# Design review of a minibinder against a SpoVG family protein

The target was a SpoVG family protein from an Elusimicrobiota bacterium, possibly a single domain of the full protein.

Target sequence: MERQKDMLGLETKVRVLREPMAFGSAHLLGFAELVIGGAFVIRDIRILKVGKDGGEAVFVAFPSRRWNGKGEEKKFYDVAFPITAESYRLATASILKAFEEAGAKA

Starting binder, 74 residues: GRSAVYREILAFFLESLRRSSDFPAVRQRVVDFAERVIRRRGEEPEIMTPNVIIWRDRSGRIKYFDFARALDLQ

Predicted starting complex, target first:
């Protein structure tokens, strides 16, 4: 299946960290910014790696906050992110493509 | 991911998408559901977020469910 053309006017910029940073059971590989329609930007999008022997996965984490409600429940929720499945798929694909391209330019 | 846990999470996600166009709410419900399934099957949650769900199976092997990847597999 060919992915739909970028109908949101998305532009991405990726910054690859010199060294991966430990981030719980994952490693932080870099950051992304997502410009939407030439008018809005989402910053502090994280690019993370979860690793196992020979089978690593790279994924995108949009900006989130920890919710500190009464009863000491702690939940994370995204504060700036694509809110439809299609836009989420497109934005994630764009960021990962830019990340791979940035890593290829050593 | 072809584990029983992964298949349960995926099935719940796809069914939830069929029932609701509120993608943010669907993601959160999947996170909550996934934690319950992982624990019920004696496995260990590690990262439970609306972007990715990461856990360890009984052998200590890292497993994950990535929402974007799951959407691409449809």
């Amino acid at each position: 299946m060919e992915r739909q053309k970028d109908m949101l006017g998305l532009e991405t910029k990726v910054r690859v960290l010199r060294e991966p940073m430990a981030f719980g059971s994952a490693h932080l590989l870099g950051f992304a910014e997502l410009v939407i329609g030439g008018a809005f930007v989402i910053r502090d999008i994280r690019i993370l790696k979860v690793g196992k022997d020979g089978g690593e996965a790279v994924f995108v984490a949009f900006p989130s906050r920890r919710w500190n409600g009464k009863g000491e429940e702690k939940k994370f929720y995204d504060v700036a992110f694509p809110i439809t499945a299609e836009s989420y798929r497109l934005a994630t694909a764009s960021i990962l493509k830019a990340f791979e391209e940035a890593g290829a330019k050593a | 991911g072809r584990s029983a846990v992964y298949r349960e999470i995926l099935a719940f996600f796809l069914e939830s998408l069929r029932r609701s166009s509120d993608f943010p709410a669907v993601r959160q419900r999947v996170v909550d559901f996934a934690e319950r399934v992982i624990r019920r099957r004696g496995e260990e949650p590690e990262i439970m977020t609306p972007n990715v769900i990461i856990w360890r199976d009984r052998s200590g092997r890292i497993k994950y469910f990535d929402f974007a990847r799951a959407l691409d597999l449809q």

The site combined a target helix bearing A85, Y88, R89 and T92 with neighboring strands and loops. These offered nonpolar side chains, including V50, F59, F81 and I83, along with the acidic D78. All structures and binding effects described here were computed, and experiments would be needed to confirm them. Each round edited the best design so far, called the parent, and edits always refer to binder positions.

Round 1. P24W/N51Y/L71I changed three interface residues. P24 had rested against target F81 and I83, while L71 had touched target A85 and hydrogen-bonded through its backbone to R89. The loop residue N51 had touched target A61 and hydrogen-bonded to D78, Y88 and the F62 backbone. Predicted binding was much weaker, and no reliable pose emerged. Tyrosine may have been too large for the polar site around N51, but the three effects could not be separated.

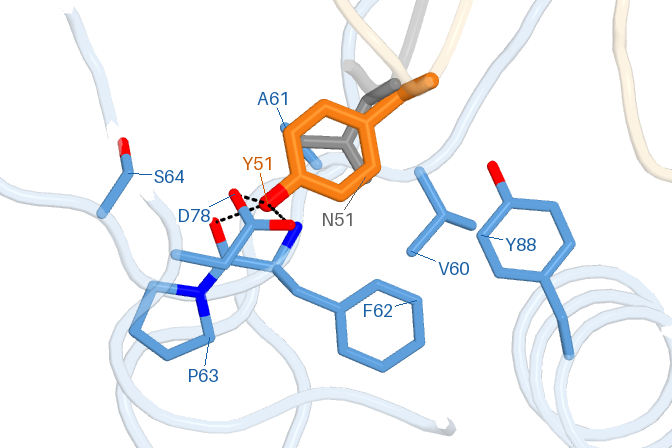
N51Y is shown near target A61, F62, D78 and Y88, with the old side chain gray, the new one orange and target residues blue. Dashes in these pictures mark polar contacts in a single prediction; the discussion ignores those that don't recur across predictions.

Round 2. P24M/E46G/I47V replaced the second-helix proline beside target F81 and I83, plus two residues of the first strand. There, E46 had hydrogen-bonded to target S25, which I47 only grazed. Computed binding went down sharply, leaving the binder's placement uncertain. Removing a proline and adding a glycine might both have loosened the backbone.

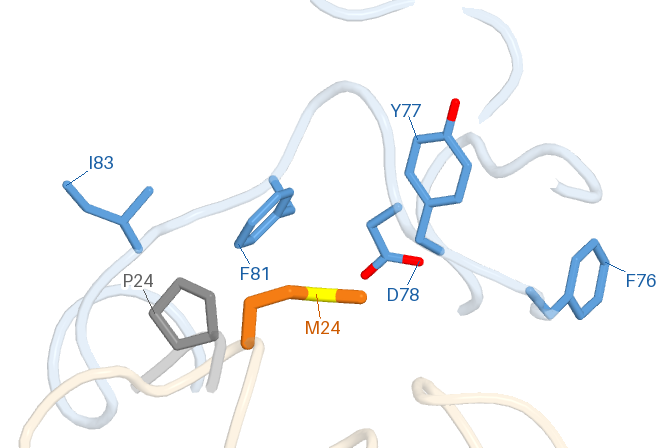
P24M is shown with target F76, D78, F81 and I83.

Round 3. P50M/Y64I/L71R altered the binder's loop, third strand and last helix. P50 had lightly touched target F76, D78 and Y88, Y64 had lain against target V50 and A57, and L71 had met target A85 and R89. The combination was computed to be strongly unfavorable and gave no dependable complex. Repulsion between the new arginine and target R89 was one possible cause, and lost aromatic packing at position 64 another.

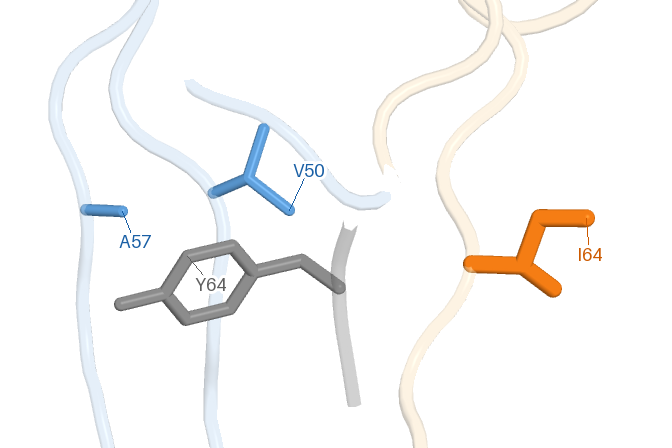
Y64I is shown beside target V50 and A57.

Round 4. R27V removed a second-helix arginine that had formed a salt bridge with target D78 and leaned on F81. Predicted binding was essentially unchanged, and the parent was kept. Valine made no lasting target contact, while binder P50 settled against target D78. The salt bridge therefore appeared dispensable, or its loss was offset.

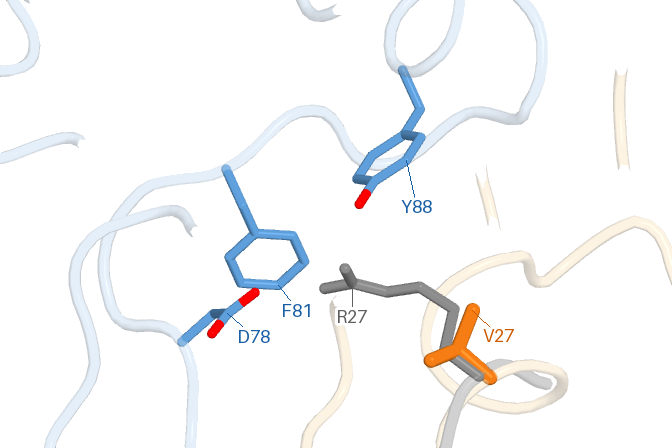
R27V is shown with target D78, F81 and Y88.

Round 5. R27W put tryptophan in place of the same arginine, next to target D78 and F81. Computed binding fell steeply, and the binder could not be placed with confidence. Since valine had been tolerated, lost charge was an unlikely explanation. More plausibly, a rigid ring did not fit where the flexible arginine had.

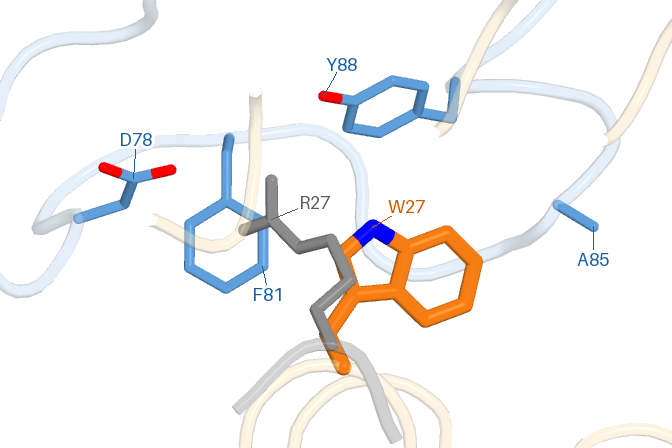
R27W is shown among target D78, F81, A85 and Y88.

Round 6. Q28L/N51R/A68I changed a second-helix glutamine with no regular target partner, the asparagine bonded to target F62, D78 and Y88, and a last-helix alanine set against target Y88 and T92. Predicted binding was far weaker, with no trustworthy pose. The larger side chains at 51 and 68 may have crowded the area around target Y88, although neither was tested alone.

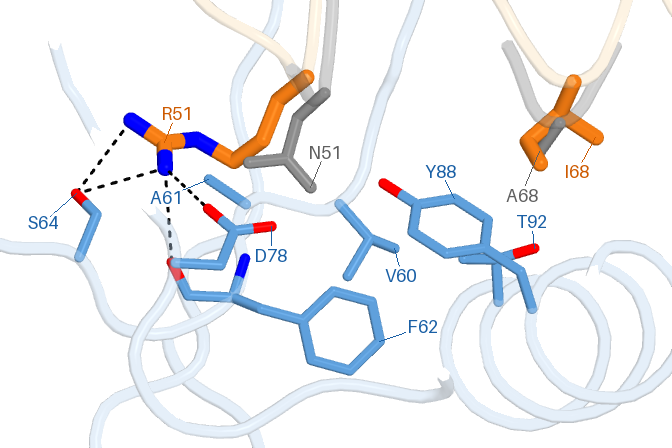
N51R and A68I are shown with target A61, F62, D78, Y88 and T92.

Round 7. L71E placed an acid where leucine had packed against target A85 and made a backbone hydrogen bond to R89. The edit was computed to be unfavorable. E71 formed a salt bridge with target R89, but binder D72 lost its own, and the contact with target A85 disappeared. The design seemed to have exchanged one ion pair for another at the cost of nonpolar packing.

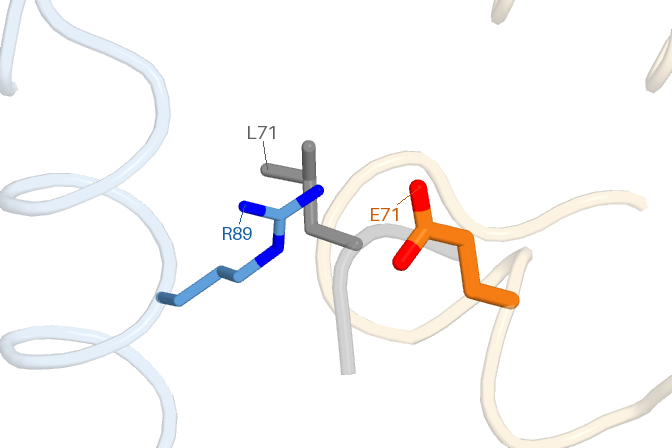
L71E is shown near target R89, with the old binder overlaid on the new pose.

Round 8. E46S shortened the first-strand residue that had hydrogen-bonded to target S25. Computed binding stayed about level, and the edit was not carried forward. Serine also bonded to target S25, suggesting that this contact needed neither the charge nor the reach of glutamate.

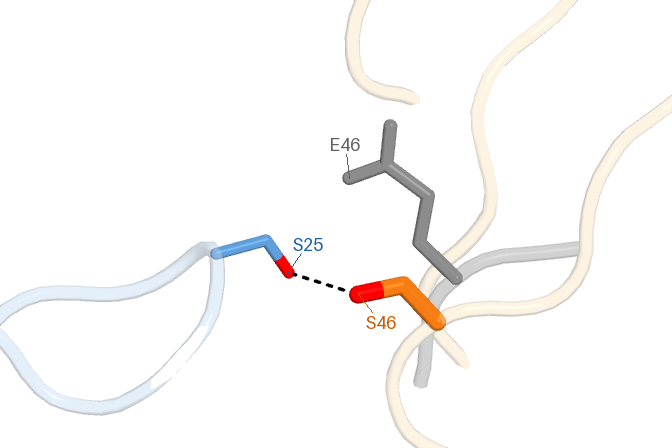
E46S is shown beside target S25.

Round 9. L71P substituted proline for the last-helix leucine that had contacted target A85 and R89. Predicted binding was weaker. P71 had no persistent contact with the target, although binder R69 gained a hydrogen bond to the backbone of target V58. As with glutamate, lost leucine packing was a likely cost, and proline may also have distorted the helix.

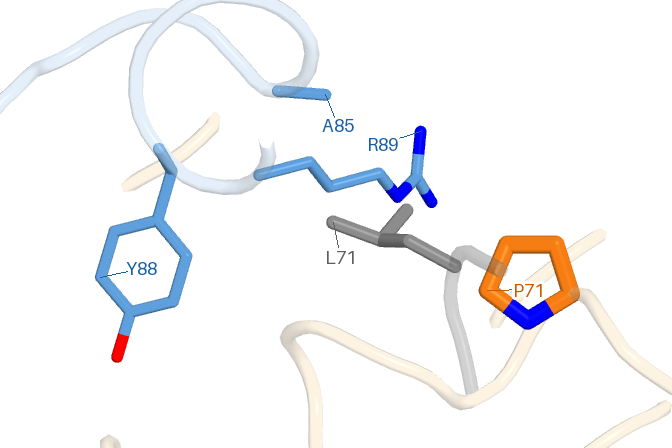
L71P is shown with target A85, Y88 and R89.

Round 10. I54V trimmed a second-strand side chain that had sat against target V50 and F59. There was no clear change in predicted binding, so the parent stayed. Valine kept the contact with target V50 but no longer reached F59, which apparently mattered little at this position.

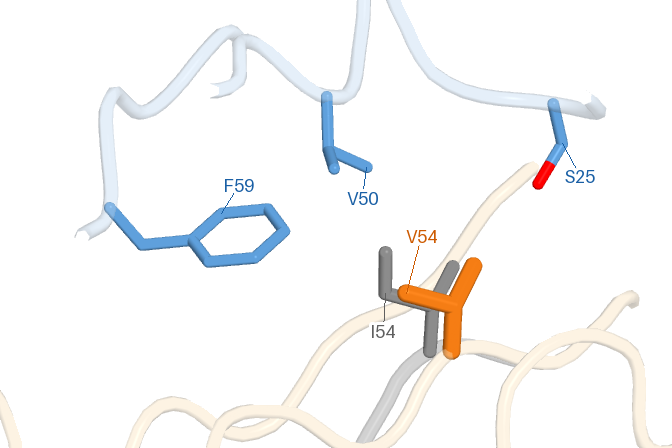
I54V is shown with target S25, V50 and F59.

Round 11. R27H exchanged the arginine contacting target D78 and F81 for histidine. This was computed to be highly unfavorable, and the binding geometry was left unresolved. Taken with valine and tryptophan, the result suggested that aromatic rings suited this position poorly, even small ones.

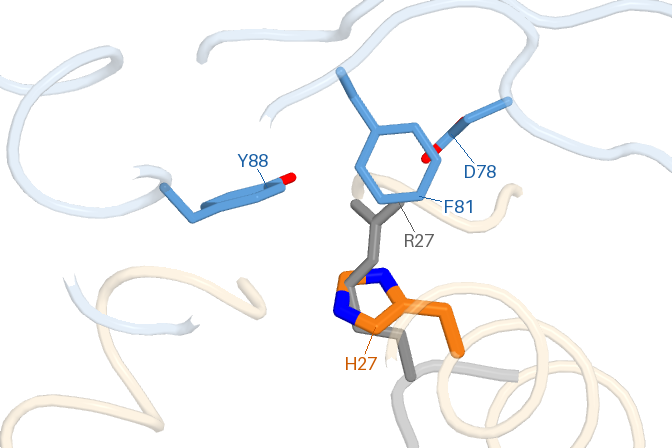
R27H is shown near target D78, F81 and Y88.

Round 12. E46Y introduced an aromatic side chain where glutamate had hydrogen-bonded to target S25. Computed binding went down. Tyrosine lay against target S25 without the hydrogen bond. Its bulky ring may have been awkward beside that loop, though the contacts alone did not establish the cause.

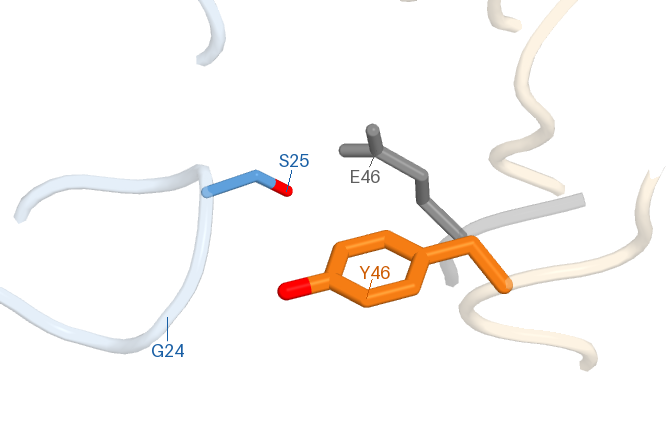
E46Y is shown beside target G24 and S25.

Round 13. Q28R/E46L/P50L replaced a glutamine without a stable target contact, the glutamate bonded to target S25, and the proline that skimmed target F76, D78 and Y88. Predicted binding was weaker, and no pose was reliable enough to explain why. Leucine at 50 could have crowded the loop, but that edit was not isolated.

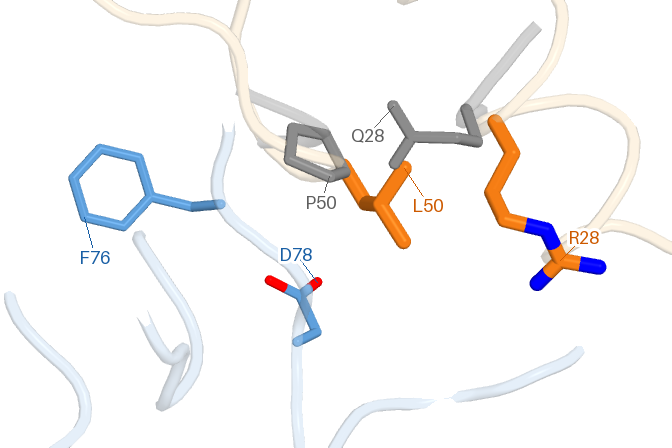
P50L and Q28R are shown with target F76 and D78.

Round 14. P50G removed the side chain of that loop proline, with its faint contacts to target F76, D78 and Y88. Computed binding went up, and this design became the parent. Glycine only brushed target Y88, and binder D72 lost its salt bridge to target R89, so the contacts did not account for the gain. A freer backbone may have let the loop, including N51, sit with less strain.

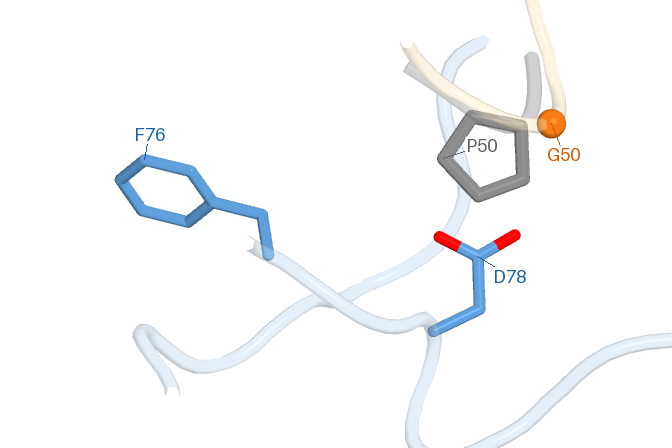
P50G is shown near target F76 and D78.

Round 15. V26I/E46L/M48L was made on the P50G parent. V26 in the second helix and M48 in the first strand had lacked consistent target contacts, while E46 had bonded to target S25. Predicted binding was stronger, and all three edits were carried forward. L48 packed against target K74 and K75 and formed backbone-to-backbone hydrogen bonds with K74 and F76, while binder I47 came to rest on target F76. I26 made no lasting contact, and L46 only grazed target S25 and K74. The strand-like pairing was the likeliest source of the gain, though no single edit could be credited.

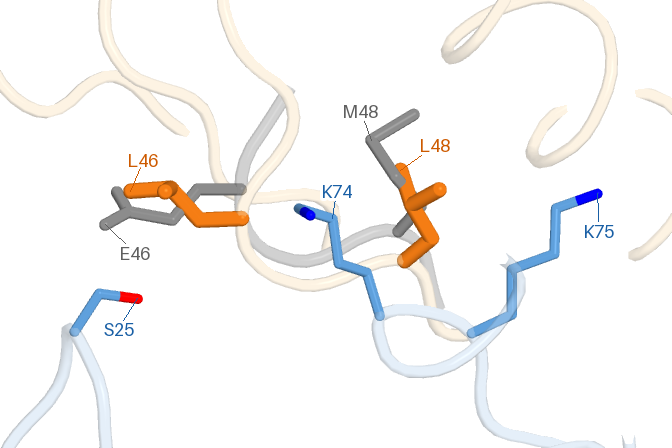
M48L and E46L are shown with target S25, K74 and K75.

Round 16. F23W/P45G/T49I altered the second helix, first strand and loop of the new parent. F23 had nestled among target I83, T84, A85 and Y88, P45 had touched target K74, and T49 had touched target F76. The set was computed to be very unfavorable and yielded no convincing pose. Tryptophan may have overfilled the phenylalanine's site, or the other edits may have disturbed the backbone pairing between them.

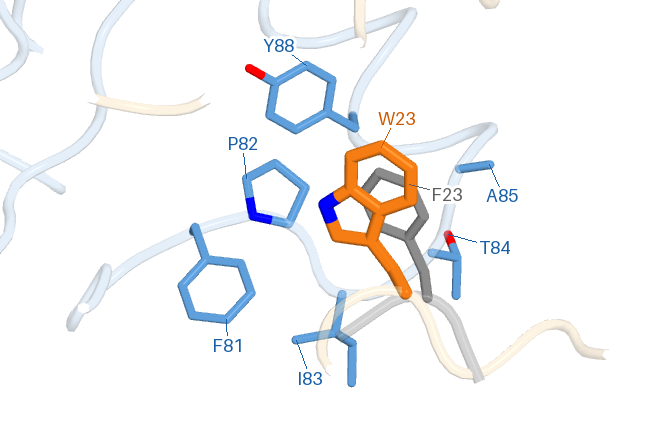
F23W is shown among target F81, I83, T84, A85 and Y88.

Round 17. D66N neutralized a third-strand aspartate that had made only glancing contact with target V58 and F59. Computed binding rose, and the edit was kept. N66 hydrogen-bonded to the backbone of target V58, and binder Y64 gained packing against target E56. Unlike aspartate, asparagine can donate a side-chain hydrogen bond to a backbone carbonyl, which probably suited this stretch of target strand.

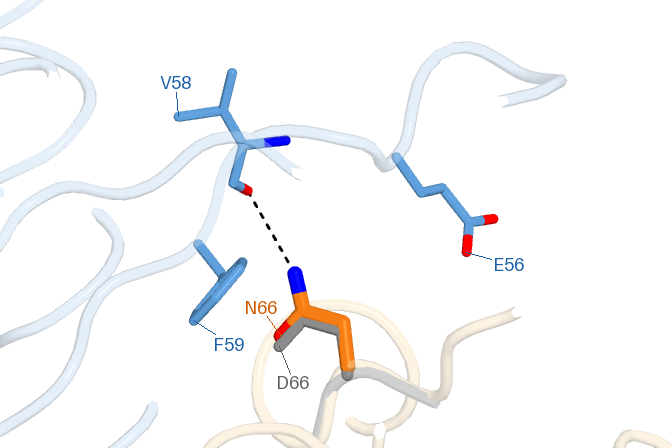
D66N is shown with target E56, V58 and F59.

The best design came from round 17 and carried V26I/E46L/M48L/P50G/D66N. Its predicted binding was much stronger than that of the starting binder, and its interface was modelled with confidence.

Final binder: GRSAVYREILAFFLESLRRSSDFPAIRQRVVDFAERVIRRRGEEPLILTGNVIIWRDRSGRIKYFNFARALDLQ

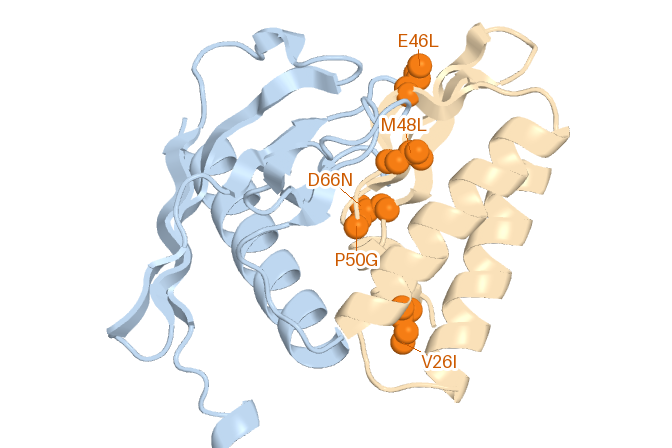
The whole final complex is shown with the target pale blue, the binder pale orange and the side chains that differ from the start as orange spheres.

Overall, the predictions favored nonpolar packing combined with hydrogen bonds to the target's backbone. Binder F23 and P24 covered the patch around target F81, I83 and Y88, while A68 and L71 met the target helix. Binder V52, I54 and Y64 lay over target F59, V50 and A57. Leucine at 71 was preferred to glutamate or proline, and either isoleucine or valine served at 54.

Among the polar contacts, binder N51 bridged target D78 and Y88, and the backbone of L48 paired with target K74 and F76. The predictions favored glycine at 50 and a neutral amide at 66, facing the backbone of target V58. The acidic binder residues D32 and E35 formed salt bridges with target K75, while binder R39 sat close to the like-charged target K74, but none of those three positions was tested.

The predictions argued against aromatic rings at binder position 27 and tyrosine at 46. Every design with a larger side chain at 23, 24, 50, 51 or 68 also had weaker predicted binding. Those edits always came with others, so the case for avoiding extra bulk there remained tentative.